The target was the polymer-forming cytoskeletal protein from Planctomycetota, possibly just one domain of it.

Target sequence: MGHPNEEFSTTIGPDAVFKGELRFEKGVKLLGRLEGEIASEGNLLIGEGAKLIGNAKVGAIRLDGEVKGNLEAASKVQLSASARLEGDLQTARLEVAEGAVLVGRCTIGVNGKAPVTGGSKPSTSVPHQTPPVSAKTKVEQVQSK

Starting minibinder: SPPSDSYRIELTVRIRRIKDKDNNDKIEVTLRLADGKIVTATLTRGKDKPSFRLKDGNVTLYAWYTKKGALVLEAERN

Co-folded model of the target and the binder:
Amino acid sequence: MGHPNEEFSTTIGPDAVFKGELRFEKGVKLLGRLEGEIASEGNLLIGEGAKLIGNAKVGAIRLDGEVKGNLEAASKVQLSASARLEGDLQTARLEVAEGAVLVGRCTIGVNGKAPVTGGSKPSTSVPHQTPPVSAKTKVEQVQSK
Amino acid sequence: SPPSDSYRIELTVRIRRIKDKDNNDKIEVTLRLADGKIVTATLTRGKDKPSFRLKDGNVTLYAWYTKKGALVLEAERN
Repeated sequence: MGHPNEEFSTTIGPDAVFKGELRFEKGVKLLGRLEGEIASEGNLLIGEGAKLIGNAKVGAIRLDGEVKGNLEAASKVQLSASARLEGDLQTARLEVAEGAVLVGRCTIGVNGKAPVTGGSKPSTSVPHQTPPVSAKTKVEQVQSK
Repeated sequence: SPPSDSYRIELTVRIRRIKDKDNNDKIEVTLRLADGKIVTATLTRGKDKPSFRLKDGNVTLYAWYTKKGALVLEAERN
């Protein structure tokens, strides 16, 4: 039968119930239930009927199922019409289809580079700057509906 | 790492489907920024290019409503 993608090297089947941390180099297809953490440099597909309770940090996410927790995808998060997300997400690009449910904060953009090869220098700085003010925001505030 | 490599905008998003009398596919997008500012935009389906732009510090947020019925949010550095 047809496979929805060919970039996934790991599949968690629909009968699976897993609690723990999953770390993969490539793509992960979740079709069952997982409580815990997913880490991959590749794509994560959370299929319809699947459920993640916990967090994922991956390259890109397609959500067809349900997530309670936080999602981080470096390049893209796609929420299909069946998607249900309760929690926060961070990604460079967010796509939300009609019918998707998203409840939580979205951070759109790019973090600084992860210290993957050079190692992270410990932060030696303490808070020493006046908290940023919103005066540099050029957004018009709209209150009407 | 240089601070110029990071650009992010934090928000909550609400999407409301607007069904008008002419059967136009529109969504109302309400963005609440971290500083409490609220921005509302109406986007029409079928534009596969930015139709809304929001500048916040060193970040420009683009939004549009695709022909396939998806809201897209994407940020760029100013």

All structures and effects on binding described here were computed, not measured.

## Round 1: Lys55

Swapping the binder's lysine 55 to glutamine left predicted binding unchanged. Neither residue made steady contact with the target from this position on strand 4, so removing the charge cost no interaction. The starting design remained the baseline.

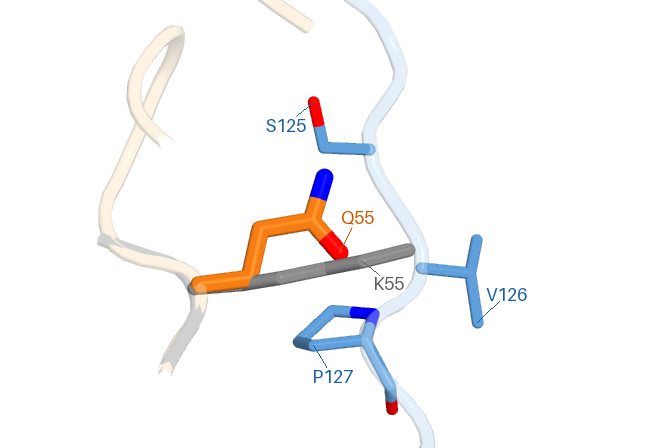
Lysine 55 to glutamine near target Ser125, Val126 and Pro127, with the old side chain gray, the new one orange and the target blue. Each close-up shows one of several predicted models, with close polar atoms joined by dashes; a bond that most other predictions lack is treated as absent in the text.

## Round 2: Trp64

Changing tryptophan 64 to glutamine, on strand 5, was predicted to be harmless. The ring had only grazed target Arg93, and glutamine made no lasting contact. As the binder resettled, its Ile27 met target Glu98 while its Glu74 stopped packing against Arg93. The baseline stayed.

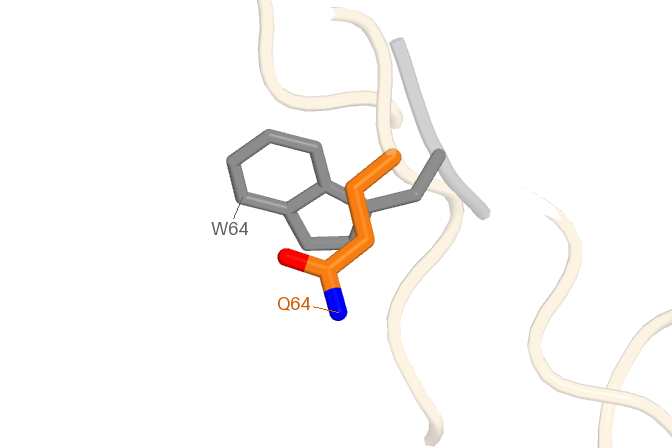
Tryptophan 64 to glutamine, with no target residue near enough to draw.

## Round 3: Arg17

Arginine 17 to isoleucine, on strand 1, came out behind in the prediction and was dropped. Arginine had formed a salt bridge with target Glu98. Isoleucine still touched that residue, but a hydrocarbon cannot pair with a carboxylate, which probably explained the loss.

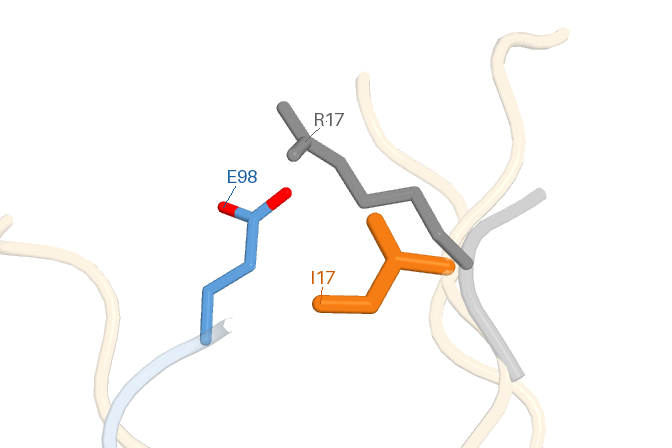
Arginine 17 to isoleucine, beside target Glu98.

## Round 4: Ile15

With isoleucine 15 to glutamine, also on strand 1, predicted binding was improved, and this design became the baseline. Isoleucine had rested against target Val96, whereas glutamine only brushed Val96 and Ala97 in a shifted pose. Those lighter contacts did not explain the gain, although an amide can hydrogen-bond to exposed backbone, as isoleucine's side chain cannot.

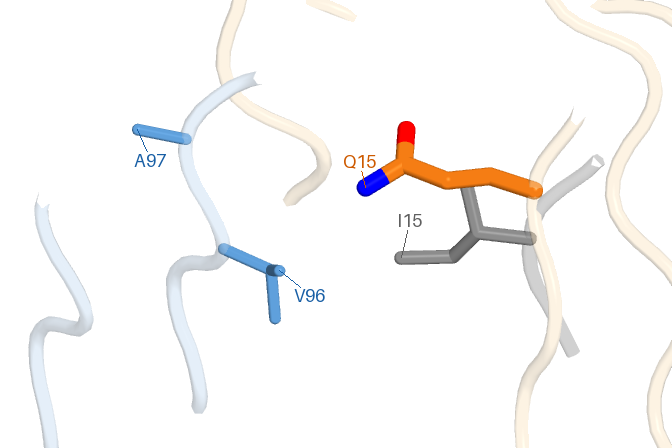
Isoleucine 15 to glutamine, with target Val96 and Ala97.

## Round 5: Leu71

Leucine 71 to aspartate made the modelled interaction much weaker and was rejected. Leu71, on strand 6, had paired its backbone with that of target Val96. With aspartate, the binder could not be placed on the target with any confidence. A short, charged side chain may have unsettled this strand or the fold supporting it.

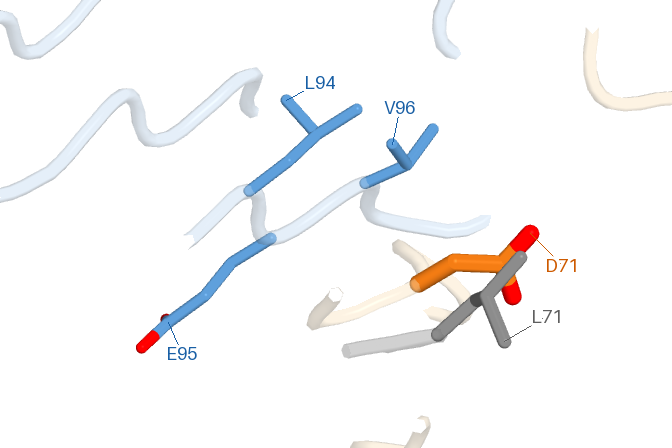
Leucine 71 to aspartate, overlaid on the earlier pose beside target Leu94, Glu95 and Val96.

## Round 6: Ser4

Predicted binding was unchanged by serine 4 to asparagine. This was an exchange of small polar residues in the binder's N-terminal loop, and neither engaged the target consistently. The swap was not kept.

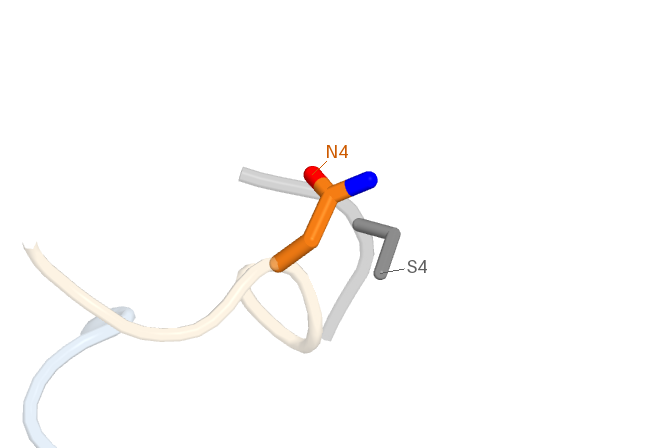
Serine 4 to asparagine, with no target residue in drawing range.

## Round 7: Trp64

Tryptophan 64 to aspartate was predicted to be harmful and was discarded. In this baseline the ring lay against target Arg93, and aspartate found no steady partner despite its complementary charge. Binder Tyr7 also left target Gly109, and binder Ala75 lost its backbone bond to target Ala92. Since glutamine had been tolerated on the earlier baseline, the trouble may have been aspartate's charge or its poor fit in strands, rather than the missing ring alone.

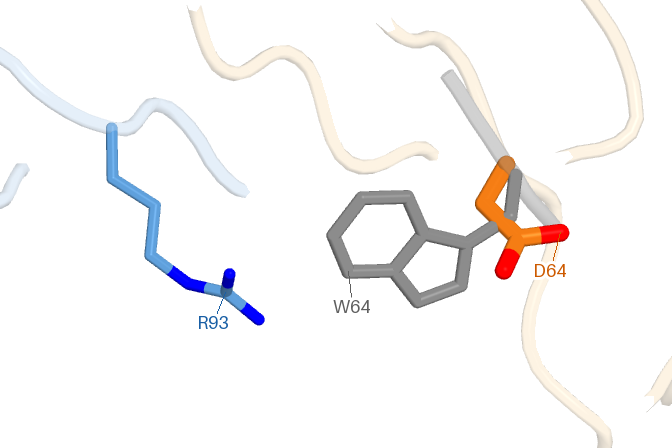
Tryptophan 64 to aspartate, near target Arg93.

## Round 8: Arg8

Arginine 8 to serine came out ahead in the prediction and joined Gln15 in a new baseline. From strand 1, arginine had touched target Thr107 and Gly109 and hydrogen-bonded to Asn111. Serine kept only the Gly109 contact, and the binder's Ala75 lost its backbone bond to target Ala92. The contacts alone did not account for the gain; perhaps a small side chain let the strands settle together more easily.

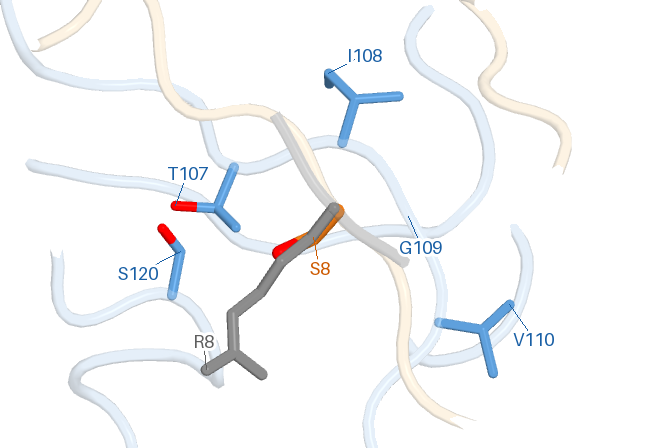
Arginine 8 to serine, alongside target Thr107 through Val110.

## Round 9: Thr44

Threonine 44 to proline, on strand 3, made the modelled interaction neither stronger nor weaker. Neither residue held on to the target. In the baseline, binder Gln15 now hydrogen-bonded to the backbone of target Val96; this variant lost that bond, along with the backbone link from binder Gly69 to target Glu98, at no evident cost. Threonine stayed.

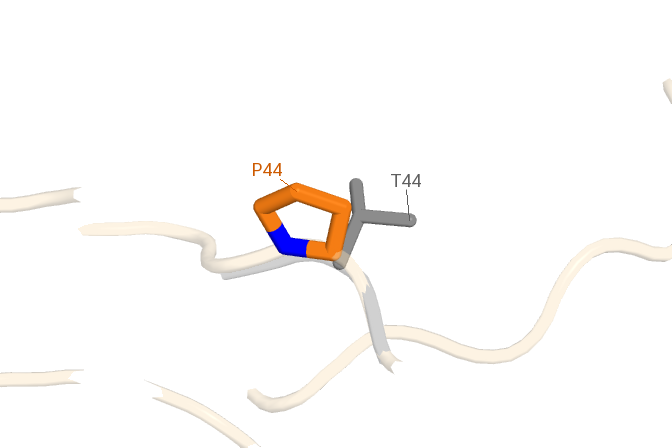
Threonine 44 to proline, with no target residue close enough to show.

## Round 10: Tyr7

Replacing tyrosine 7 with aspartate left predicted binding about the same, and the baseline stood. Tyrosine, early in strand 1, had both leaned on target Val110 and bonded to its backbone. Aspartate merely skimmed Gly109 and Val110, but binder Leu11 gained contact with target Cys106, which may have compensated.

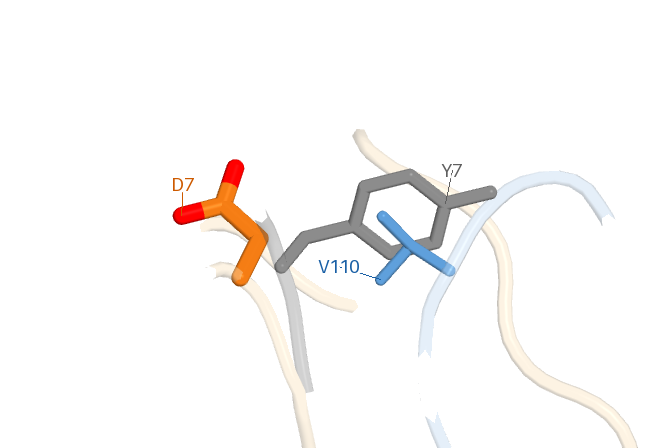
Tyrosine 7 to aspartate, next to target Val110.

## Round 11: Glu10

Predicted binding was reduced by glutamate 10 to lysine, which was not kept. Glutamate, on strand 1, had lain against target Arg105 in a salt bridge. Lysine, sharing arginine's charge, touched Thr107 instead, and the binder's Gln15 and Gly69 lost their hydrogen bonds to the target. The broken charge pair was the likeliest cause.

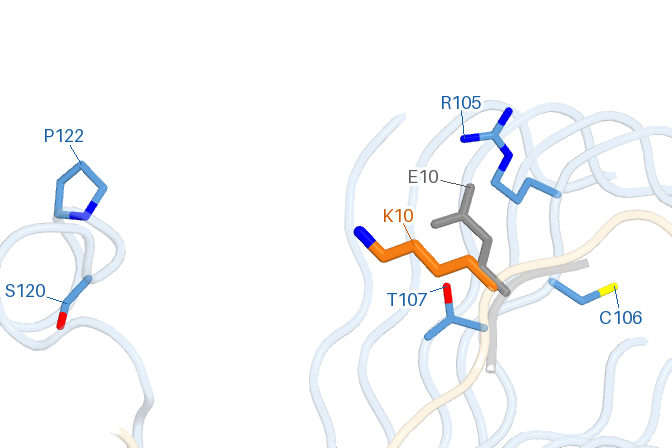
Glutamate 10 to lysine, near target Arg105, Cys106 and Thr107.

## Round 12: Leu11

Leucine 11 to phenylalanine came out level in the prediction. The backbone bond from strand 1 to target Cys106 survived, and the ring added contact with Cys106 and Ile108. There was evidently room for a larger hydrophobic group but no reward for it, so leucine remained.

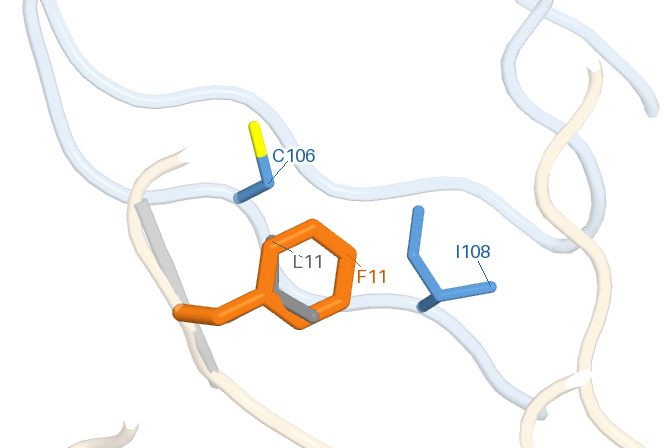
Leucine 11 to phenylalanine, with target Cys106 and Ile108.

## Round 13: Glu10

Glutamate 10 to isoleucine fell far behind in the prediction and was dropped. The salt bridge gave way to glancing contact with target Gly104 and Arg105, and strand 1 slipped by two residues. Binder Tyr7 replaced Ile9 as the backbone partner of target Ile108, while binder Asp5 replaced Tyr7 opposite Val110. This suggested that the charge pair helped to hold the strands in register.

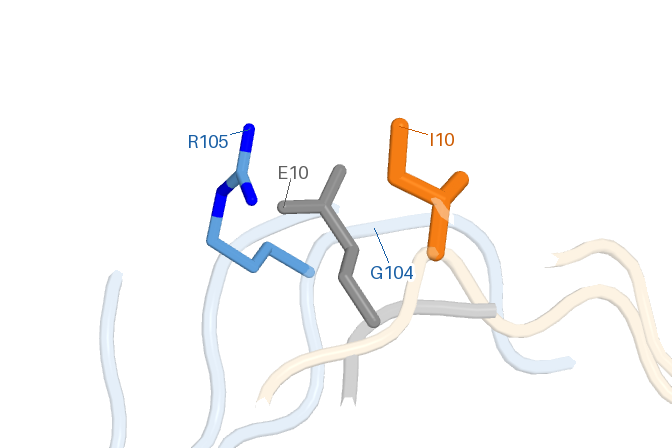
Glutamate 10 to isoleucine, beside target Gly104 and Arg105.

## Round 14: Gly69

The modelled interaction got much weaker with glycine 69 to isoleucine, so glycine stayed. At the start of strand 6, it had bonded to the backbone of target Glu98; isoleucine only brushed Val96 and Ala97 as the binder moved. That bond had been lost harmlessly in round 9, so the larger problem was probably the bulk or restricted backbone angles of a branched residue.

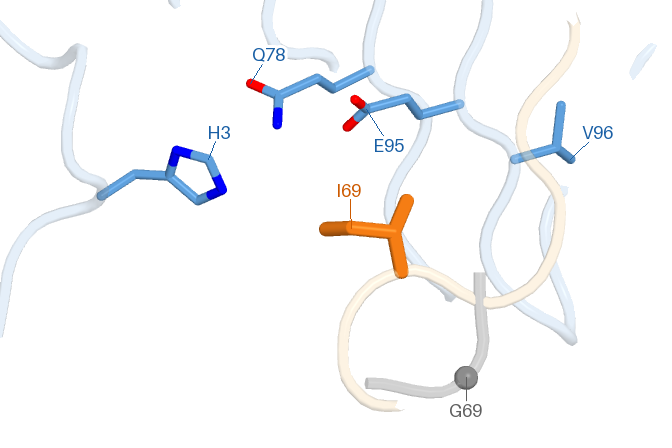
Glycine 69 to isoleucine, with target Glu95 and Val96 among the residues shown.

## Round 15: Tyr65

Tyrosine 65 to tryptophan, on strand 5, was predicted to be harmless but was not adopted. Tyrosine had made only faint contact with target Glu98, and the larger ring made none that lasted. Binder Arg17 also stopped packing against Glu98, without apparent penalty.

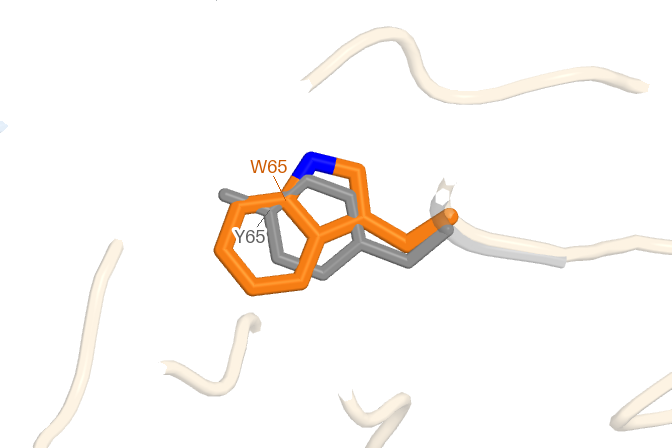
Tyrosine 65 to tryptophan, with no target residue near enough to appear.

## Round 16: Arg14

Arginine 14 to phenylalanine did not move predicted binding appreciably. Although on strand 1, neither residue had a steady partner on the target. Binder Thr12 lost touch with target Arg105 and binder Gln15 lost its bond to Val96, and both losses seemed tolerable. The baseline was retained.

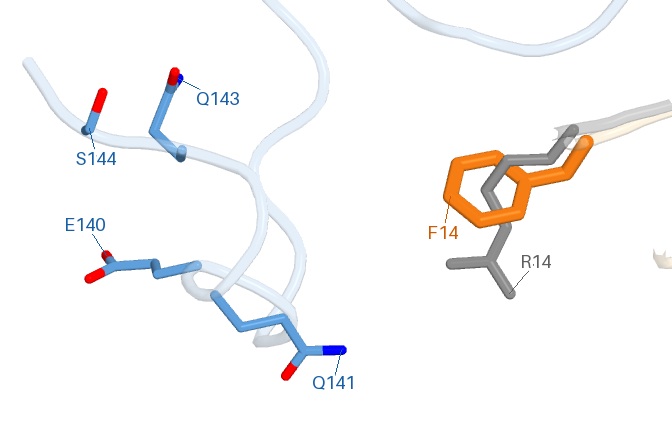
Arginine 14 to phenylalanine, near target Glu140, Gln141, Gln143 and Ser144.

## Round 17: Glu10

Glutamate 10 to tyrosine was predicted to be very harmful and was rejected. The ring lay against target Gly104 and Arg105, but the salt bridge was gone and strand 1 slipped as it had with isoleucine. Positive, aliphatic and aromatic replacements had all fallen behind, which pointed to a need for the negative charge.

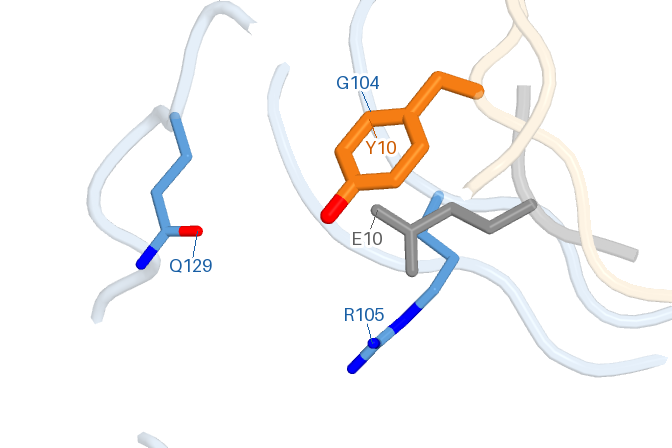
Glutamate 10 to tyrosine, with target Gly104 and Arg105.

## Round 18: Leu71

With leucine 71 to phenylalanine, predicted binding was greatly reduced, and leucine stayed. The backbone bond to target Val96 held and the ring added contact there, while binder Gln15 lost its own bond to Val96. These changes seemed too small to explain the drop. Together with the aspartate result, it suggested that this site needed leucine's size and shape as well as its hydrophobicity.

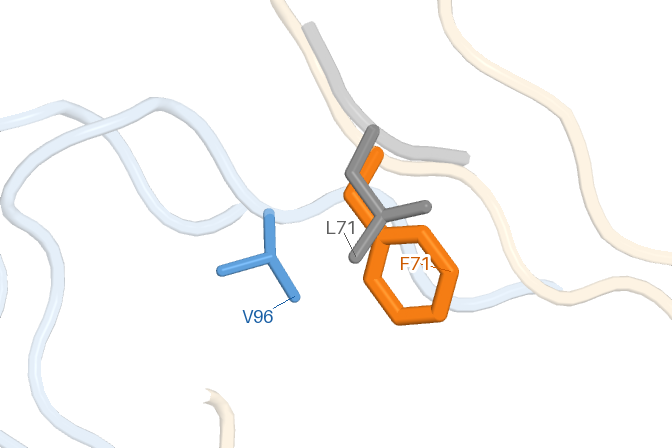
Leucine 71 to phenylalanine, against target Val96.

## Round 19: Arg16

Arginine 16 to phenylalanine came out far behind in the prediction and was discarded. Neither residue made steady contact from this strand 1 position, yet binder Tyr7 and Ile9 lost their backbone pairing with target Val110 and Ile108. New contacts from binder Leu11 and Ala75 did not make up for it. The effect appeared indirect, and its cause was unclear.

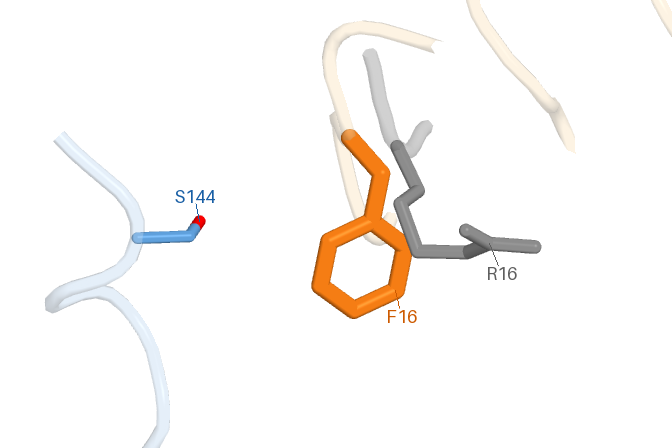
Arginine 16 to phenylalanine, near target Ser144.

## The resulting design

The best design was the baseline from round 8, carrying isoleucine 15 to glutamine and arginine 8 to serine. It came out far ahead of the start in the prediction, with a confidently modelled interface.

Final sequence: SPPSDSYSIELTVRQRRIKDKDNNDKIEVTLRLADGKIVTATLTRGKDKPSFRLKDGNVTLYAWYTKKGALVLEAERN

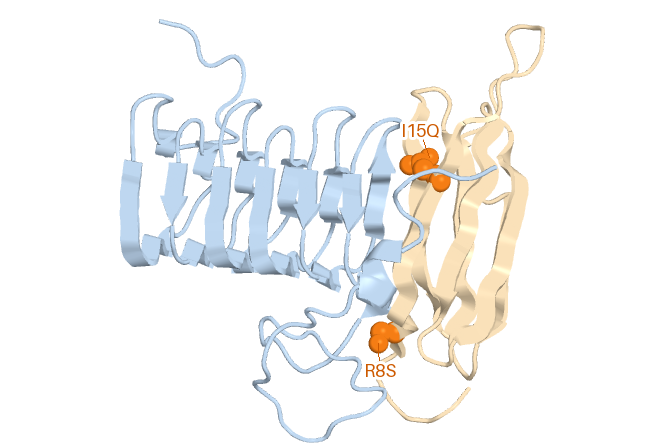
The whole final complex, with the target pale blue, the binder pale orange and the swapped side chains, Ser8 and Gln15, as orange spheres.

## What the target wanted

The predictions favored a binder that paired backbones with two target strands. Binder Tyr7, Ile9 and Leu11 bonded to target Val110, Ile108 and Cys106, while binder Gly69, Leu71 and Leu73 bonded to target Glu98, Val96 and Leu94. Hydrophobic side chains accompanied this pairing, with binder Ile9, Leu61 and Ala75 around target Ile108 and binder Leu73 against Leu94, although those were never swapped.

Complementary charges were also favored: glutamate at binder position 10 for target Arg105, and arginine at 17 for Glu98. Binder Glu74 made a similar, untested pair with target Arg93. The predictions preferred a small serine at position 8, a polar glutamine at 15, glycine at 69 and leucine at 71, while positions 7 and 11 each tolerated a substitute.

The changes predicted to be worth avoiding were removal of the charges at 10 and 17, aspartate at 64 or 71, added bulk at 69 or 71, and phenylalanine at 16. Extra side-chain contact did not by itself improve predicted binding, and keeping the strands in register appeared to matter more.